Fitting a minibinder to a DNA polymerase beta domain protein

A tyrosine sits on a helix in the middle of this site, with leucine and isoleucine beside it and acidic side chains toward the edges. It belongs to our target, a DNA polymerase beta domain protein region, which faces a helical minibinder of 70 residues. All structures and effects here come from a prediction model, so real binding may differ.

The target sequence: MQAIKEQNLKEQVFEFLKTHKDELYEKFGVLHGGFFGSVAKGKEKENSDIDIYVEIEYSRIDLNAYLELIEYLEKAFKRKVDIITSNQLKHMRNHYKQNIIKNEIIHVF

The starting binder: SIEALLRILEKEFPGKRPKRMIKYLREAYEKGKFDKEKILREVEEADPEEAKSLRKILRIVFKYLKKEEQ

Predicted starting complex, target first:
Amino acid sequence: MQAIKEQNLKEQVFEFLKTHKDELYEKFGVLHGGFFGSVAKGKEKENSDIDIYVEIEYSRIDLNAYLELIEYLEKAFKRKVDIITSNQLKHMRNHYKQNIIKNEIIHVF
Amino acid sequence: SIEALLRILEKEFPGKRPKRMIKYLREAYEKGKFDKEKILREVEEADPEEAKSLRKILRIVFKYLKKEEQ
Repeated sequence: MQAIKEQNLKEQVFEFLKTHKDELYEKFGVLHGGFFGSVAKGKEKENSDIDIYVEIEYSRIDLNAYLELIEYLEKAFKRKVDIITSNQLKHMRNHYKQNIIKNEIIHVF
Repeated sequence: SIEALLRILEKEFPGKRPKRMIKYLREAYEKGKFDKEKILREVEEADPEEAKSLRKILRIVFKYLKKEEQ
């Protein structure tokens, strides 16, 4: 059995964010998008969540749009998505975890 | 009913921020007015694990409320 040419989850997340950046901005106010955690490190398990990083323009987003963003991403990846915003990361009190996440983020746009 | 849902969520999510959110959602529903900026701020101030719980609660409650409006 040869290695299957499958786009791994890391590549799928990268390409989705890259190719959908305009829609993410227009519908959900996403200014910058990236991902981190097990998928970014290529260590995801079958049921691992996808950890998404976003910077949001809050003049364009409300609670409904925020919750719809999560659902939109979960539909796209057919997998649970967890989001951290730039504000949430900036004010994270656990500085050890904050630094780990900052160093793990693959910034797509 | 919304009260039955909120009681289930209180059992599922026993943390301090989830309980505070559920109490707020109950009060806001009774008044017919949700302060969406306050809700979003609470999610963003929570550590990652509590934020996950808050998002689950919010998705469940607002999905139920959207259905109720039909």

That tyrosine is the target's Y66. The binder's third helix lays K36 and I39 against target L63, brings L40 and V43 to Y66, and points E44 at target Y58 and T85. From its fourth helix, R55 lies across Y66 and pairs with target D82. Each mutant is made from the working design, the best so far, and compared with it. Replacements always refer to the binder.

With L40E+R55L+R59Q, predicted binding goes down sharply. The model cannot settle on a pose, so only the old contacts offer clues. Binder L40 touched target Y58 and Y66, while R55 and R59 formed salt bridges with target D82 and E74. Putting a charge against aromatic rings and removing those bridges could each do harm.

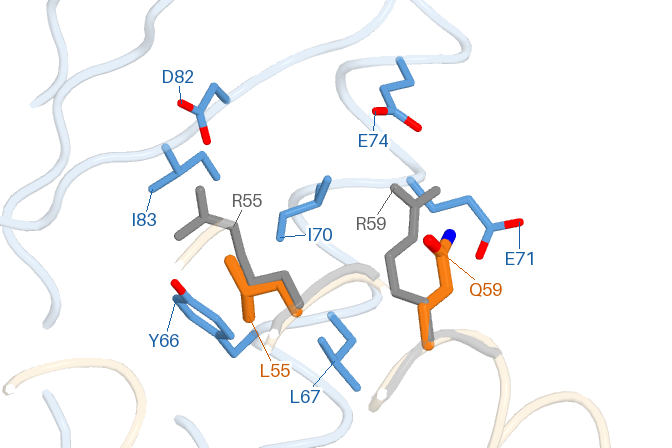
R55L and R59Q overlaid on the earlier pose near target Y66, E74 and D82, with old side chains gray, new ones orange and target residues blue. The close-ups each come from a single predicted structure, whose polar contacts are dashed; the text follows the consensus of the predictions, so the two can differ.

Computationally, the binder carrying E44R+K66R compares very unfavorably with the working design. Its placement is uncertain. Binder E44 hydrogen-bonded to target Y58 and T85, whereas binder K66 only grazed target E68. That makes the charge reversal at 44 the likelier cause, since arginine cannot accept hydrogen bonds as glutamate does.

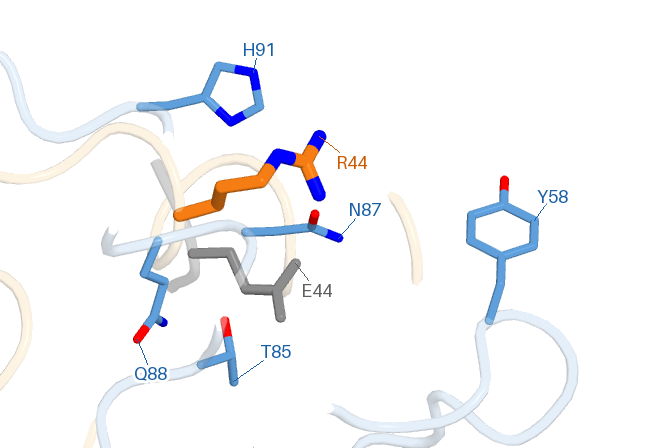
E44R beside target Y58, T85, N87 and Q88.

The L40K+R59L mutant shows much poorer predicted binding. Again no reliable complex emerges. Lysine brings a charge to where leucine met target Y58 and Y66, and leucine at 59 cannot pair with target E74. Both positions also changed in the first mutant, so their effects remain entangled.

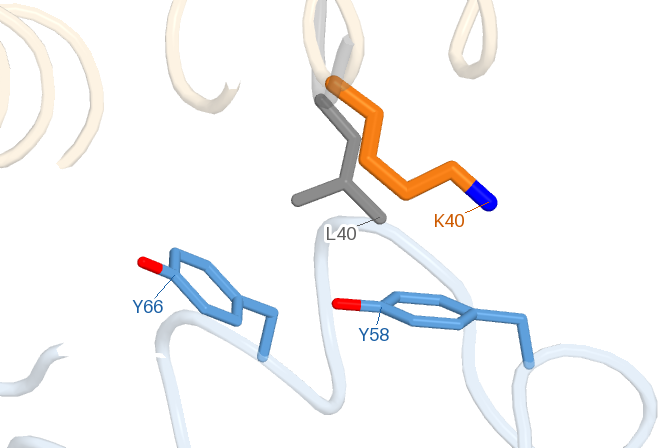
L40K superimposed on the earlier pose, with target Y58 and Y66.

Binding after E44F is predicted to be stronger. Phenylalanine gives up glutamate's hydrogen bonds but still touches target Y58, and now nestles against I61, Y66 and T85 too. Elsewhere, binder L40 reaches target D62, and binder P48 reaches I84 and Q88. Covering this largely nonpolar hollow seems worth more than the lost bonds. E44F enters the working design.

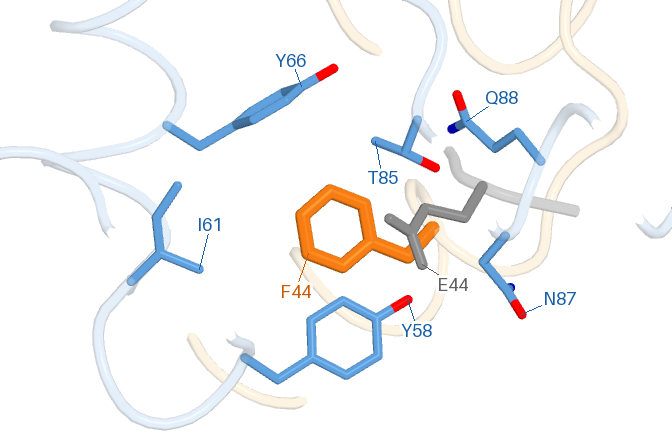
E44F among target Y58, I61, Y66 and T85.

With A4E+K31R+I60F, expected binding goes down. None of these positions keeps steady contact with the target, before or after. Binder P48 loses its touch on target Q88, but the contacts do not really explain the decline.

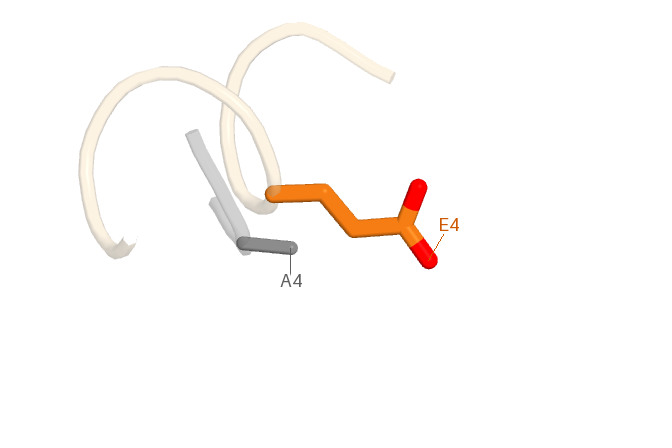
A4E, with no target residue near enough to draw.

In the model, the binder carrying F44Y+P48S compares very poorly with the working design. It finds no dependable pose. Tyrosine adds a hydroxyl to the ring lodged by target Y58, I61 and Y66, and serine puts another where proline met target I84, Q88 and M92. Either polar group may be hard to accommodate.

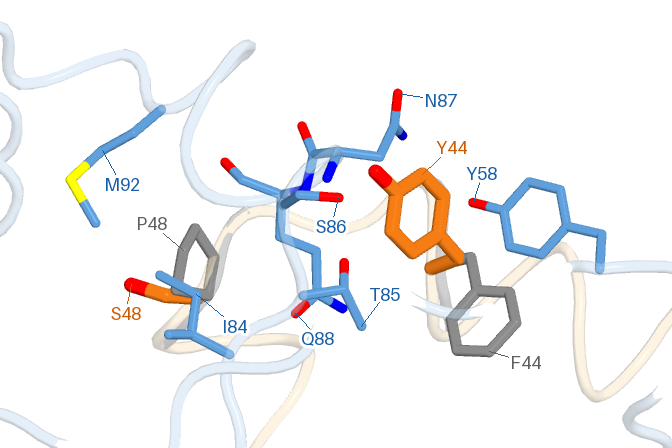
F44Y and P48S laid over the earlier pose, near target Y58, I84, T85 and M92.

The F13H+K16E+K19R mutant shows better predicted binding. These positions lie in a binder loop and its second helix, and neither old nor new side chains engage the target steadily. An effect on the binder's own fold or charge is possible, though the contacts give no explanation. All three replacements are carried forward.

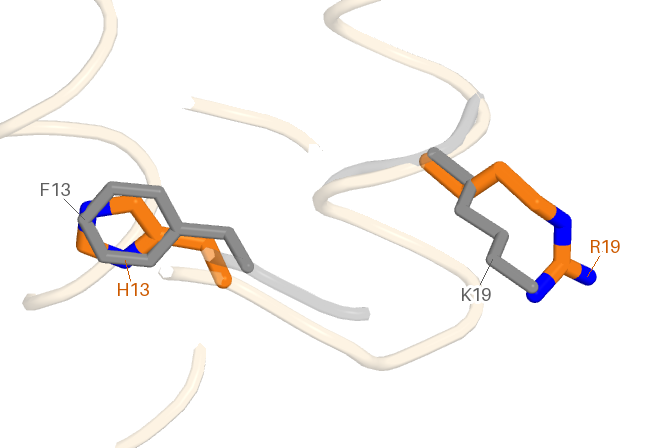
F13H and K19R, with no target residue close by.

Binding after I39L+P48A is computed to be stronger. Binder L39 meets target L63 just as isoleucine did. Alanine at 48, near the start of the fourth helix, keeps target I84 but lets go of Q88 and M92, and binder D47 loses a hydrogen bond to the backbone of target R93. A gain despite lost contacts may reflect easier seating of the helices, with neither replacement clearly responsible. Both join the working design.

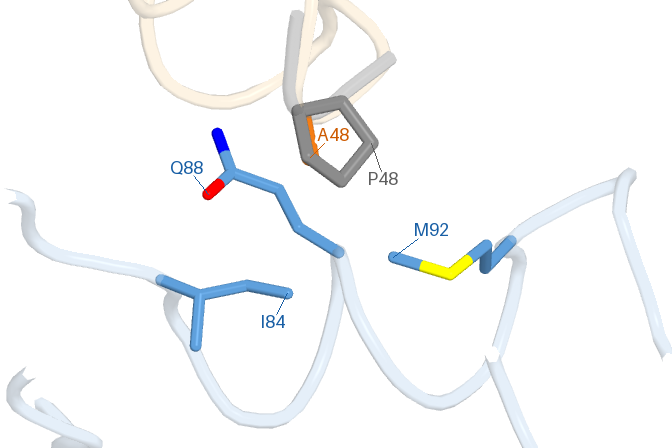
P48A next to target I84, Q88 and M92.

With R55F, predicted binding falls steeply. The model no longer places the binder with any certainty. Arginine did two jobs here, resting its long stem on target Y66 and I70 while its charged tip paired with D82. Phenylalanine offers nonpolar surface but no charge and a bulkier shape. This lone replacement suggests that the site depends on arginine's combination.

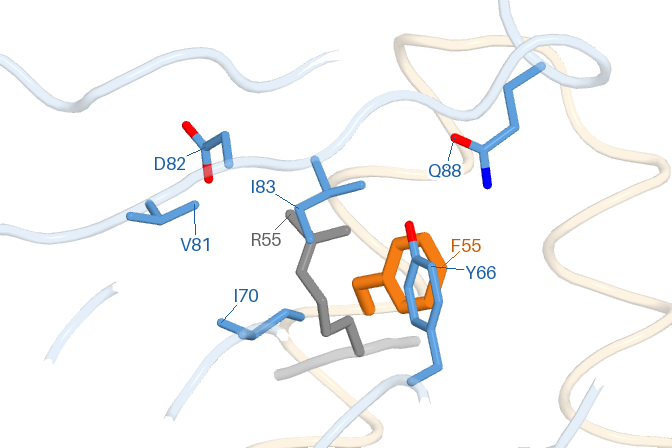
R55F with target Y66, I70, D82 and I83.

Computationally, the binder carrying F44H+D47P+A51M falls far short of the working design. Its pose is unresolved. Binder D47 had no lasting target contact and A51 only brushed target Q88, but F44 sat among target I56, Y58, I61, Y66 and T85. The smaller, more polar histidine is the natural suspect, although proline could also distort the neighboring loop.

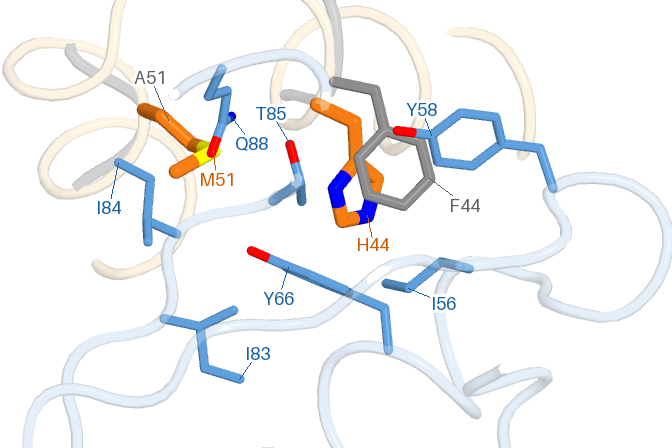
F44H and A51M placed on the earlier pose, near target I56, Y58, Y66 and Q88.

The A48S mutant shows much poorer binding in the model. Serine touches target I84 as alanine did, so the contacts alone do not account for it. Perhaps its hydroxyl is costly to bury against isoleucine, a cost that neither alanine nor proline pays. Serine may therefore also have contributed to the F44Y+P48S result.

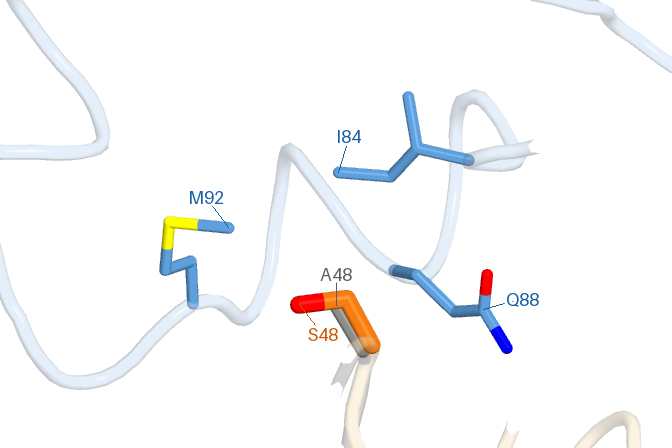
A48S beside target I84, Q88 and M92.

Binding after R55Q+L58A is expected to be far weaker. Glutamine still lies along target Y66 and I70, and hydrogen-bonds to Y66, but the salt bridge to D82 is gone. Alanine hardly reaches target L67, which leucine covered. Binder L40, F44 and F62 slip from target Y66, Y58 and L63 respectively. New contacts with target N87 and M92 apparently cannot make up for a loosened center.

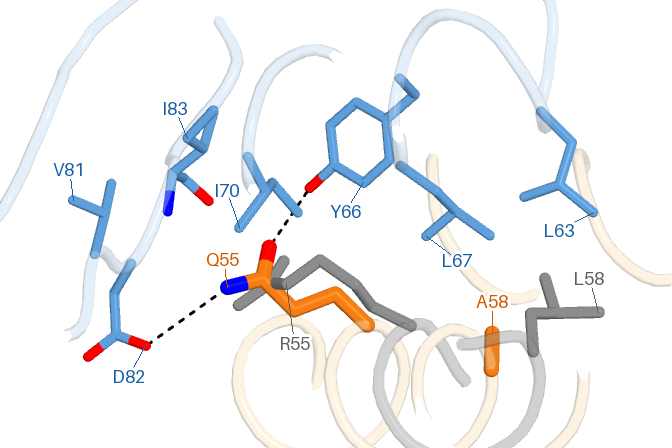
R55Q and L58A facing target Y66, L67, I70 and D82.

With A46I+R55I+L58N, modelled binding drops a long way. No trustworthy pose remains. Isoleucine at 55 cannot pair with target D82, and asparagine offers a polar group to target L67. Binder A46, whose backbone bonded to target Q88, also becomes bulkier. The result fits the earlier losses at 55 without isolating a cause.

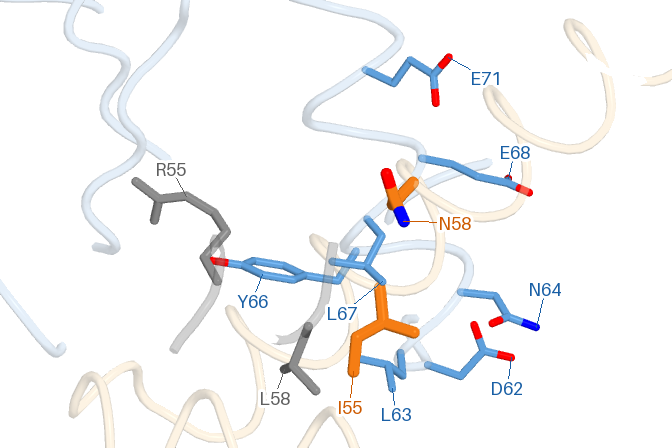
R55I and L58N overlaid on the earlier pose, with target L63, Y66 and L67.

In the prediction, the binder carrying L40F+F44N+A51D does far worse than the working design. Binder F40 keeps leucine's partners, target I61, D62, L63 and Y66. Asparagine at 44 leaves the hydrophobic hollow, hydrogen-bonding to target T85 and, through its backbone, N87. Binder D51 gains a salt bridge to target R93, while binder R55 and L58 lose target I70 and L67. Polar contacts at the rim seem a poor trade for central packing.

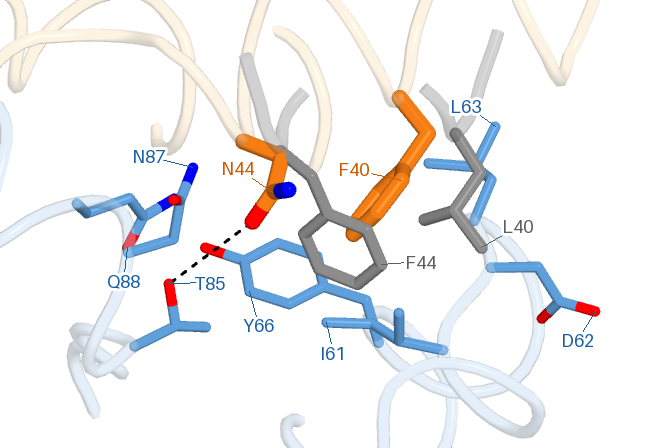
F44N and L40F near target I61, L63, Y66, T85 and N87.

The V43L+A46I+R59Y mutant shows much poorer computed binding. Binder L43 preserves valine's contacts with target Y66 and Q88, but I46 loses the backbone hydrogen bond to Q88. Tyrosine at 59 exchanges the salt bridge with target E74 for contact with L67 and I70. Either loss could matter, despite new bonds from binder D47 and A48 to the target's backbone.

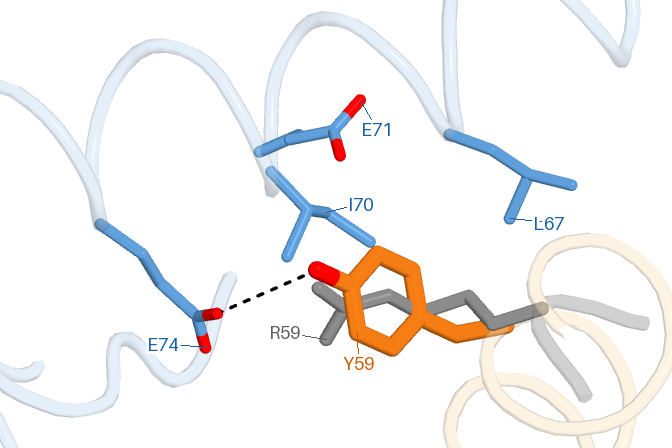
R59Y alongside target L67, I70, E71 and E74.

Binding after F34Y is predicted to be about the same. Neither ring at this binder loop position makes steady contact with the target, so the added hydroxyl probably has little to affect. The working design keeps phenylalanine.

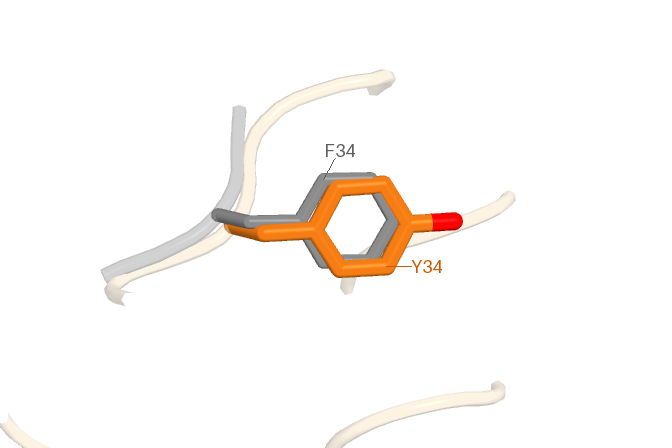
F34Y, with no target residue within drawing range.

With L39V+A46I+K52S, expected binding goes down heavily. The model is unsure where the binder sits. Valine shortens the side chain facing target L63, and serine removes binder K52's salt bridge to target D82. A46I appears once more, but never alone, so its share is unknown.

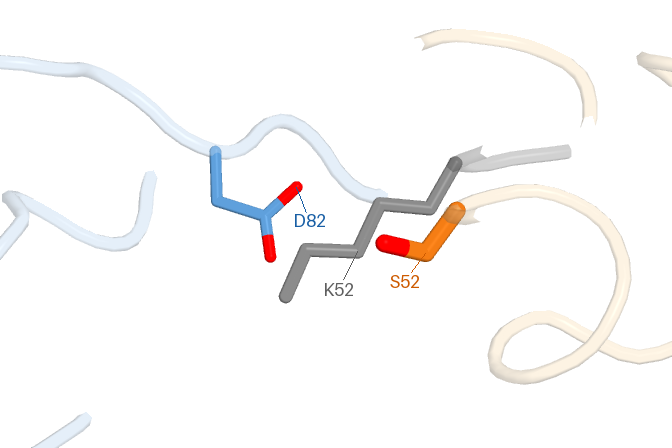
K52S opposite target D82.

Computationally, the binder carrying D47E+F62R binds comparably to the working design. Binder E47 now touches target R93 and hydrogen-bonds to its backbone. Arginine at 62 gives up phenylalanine's contact with target L63, lying against L67 and forming salt bridges with E68 and E71. Gains and losses may roughly cancel, and neither replacement is kept.

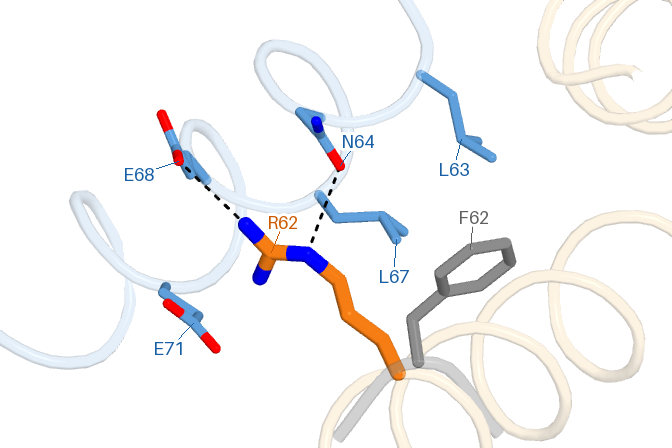
F62R with target L63, L67, E68 and E71.

The best design overall combines F13H+K16E+K19R+I39L+E44F+P48A. It has a confidently modelled interface and is predicted to bind far better than the starting binder.

The final sequence: SIEALLRILEKEHPGERPRRMIKYLREAYEKGKFDKEKLLREVFEADAEEAKSLRKILRIVFKYLKKEEQ

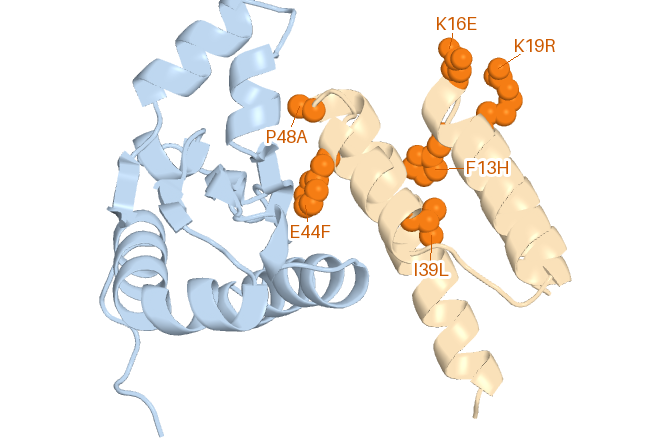
The whole final complex, with the target pale blue, the binder pale orange and side chains that differ from the start as orange spheres.

The predictions favor a binder that covers the nonpolar surface around target Y66. Phenylalanine at binder position 44 is the clearest gain, filling the hollow lined by target I56, Y58, I61, Y66 and T85. Nonpolar side chains at binder 39, 40, 43 and 58 extend that cover over target L63, Y66 and L67. Binder 48 suits a small nonpolar residue against target I84, and alanine at 46 goes with a backbone bond to target Q88.

Along the acidic edge, the model favors arginine at binder 55, spanning target Y66 and I70 to reach D82. Binder K52 and R59 add salt bridges to D82 and E74, though neither is changed alone. Binder 62 appears more flexible, taking phenylalanine or, alongside D47E, arginine.

The clearest things to avoid are serine at binder 48 and phenylalanine at 55. Combined replacements also caution against charge at 40, a shorter side chain at 58, isoleucine at 46, and exchanging F44 for tyrosine, histidine or asparagine. In these predictions, extra contacts at the rim do not rescue a design that gives up the central packing or its flanking salt bridges.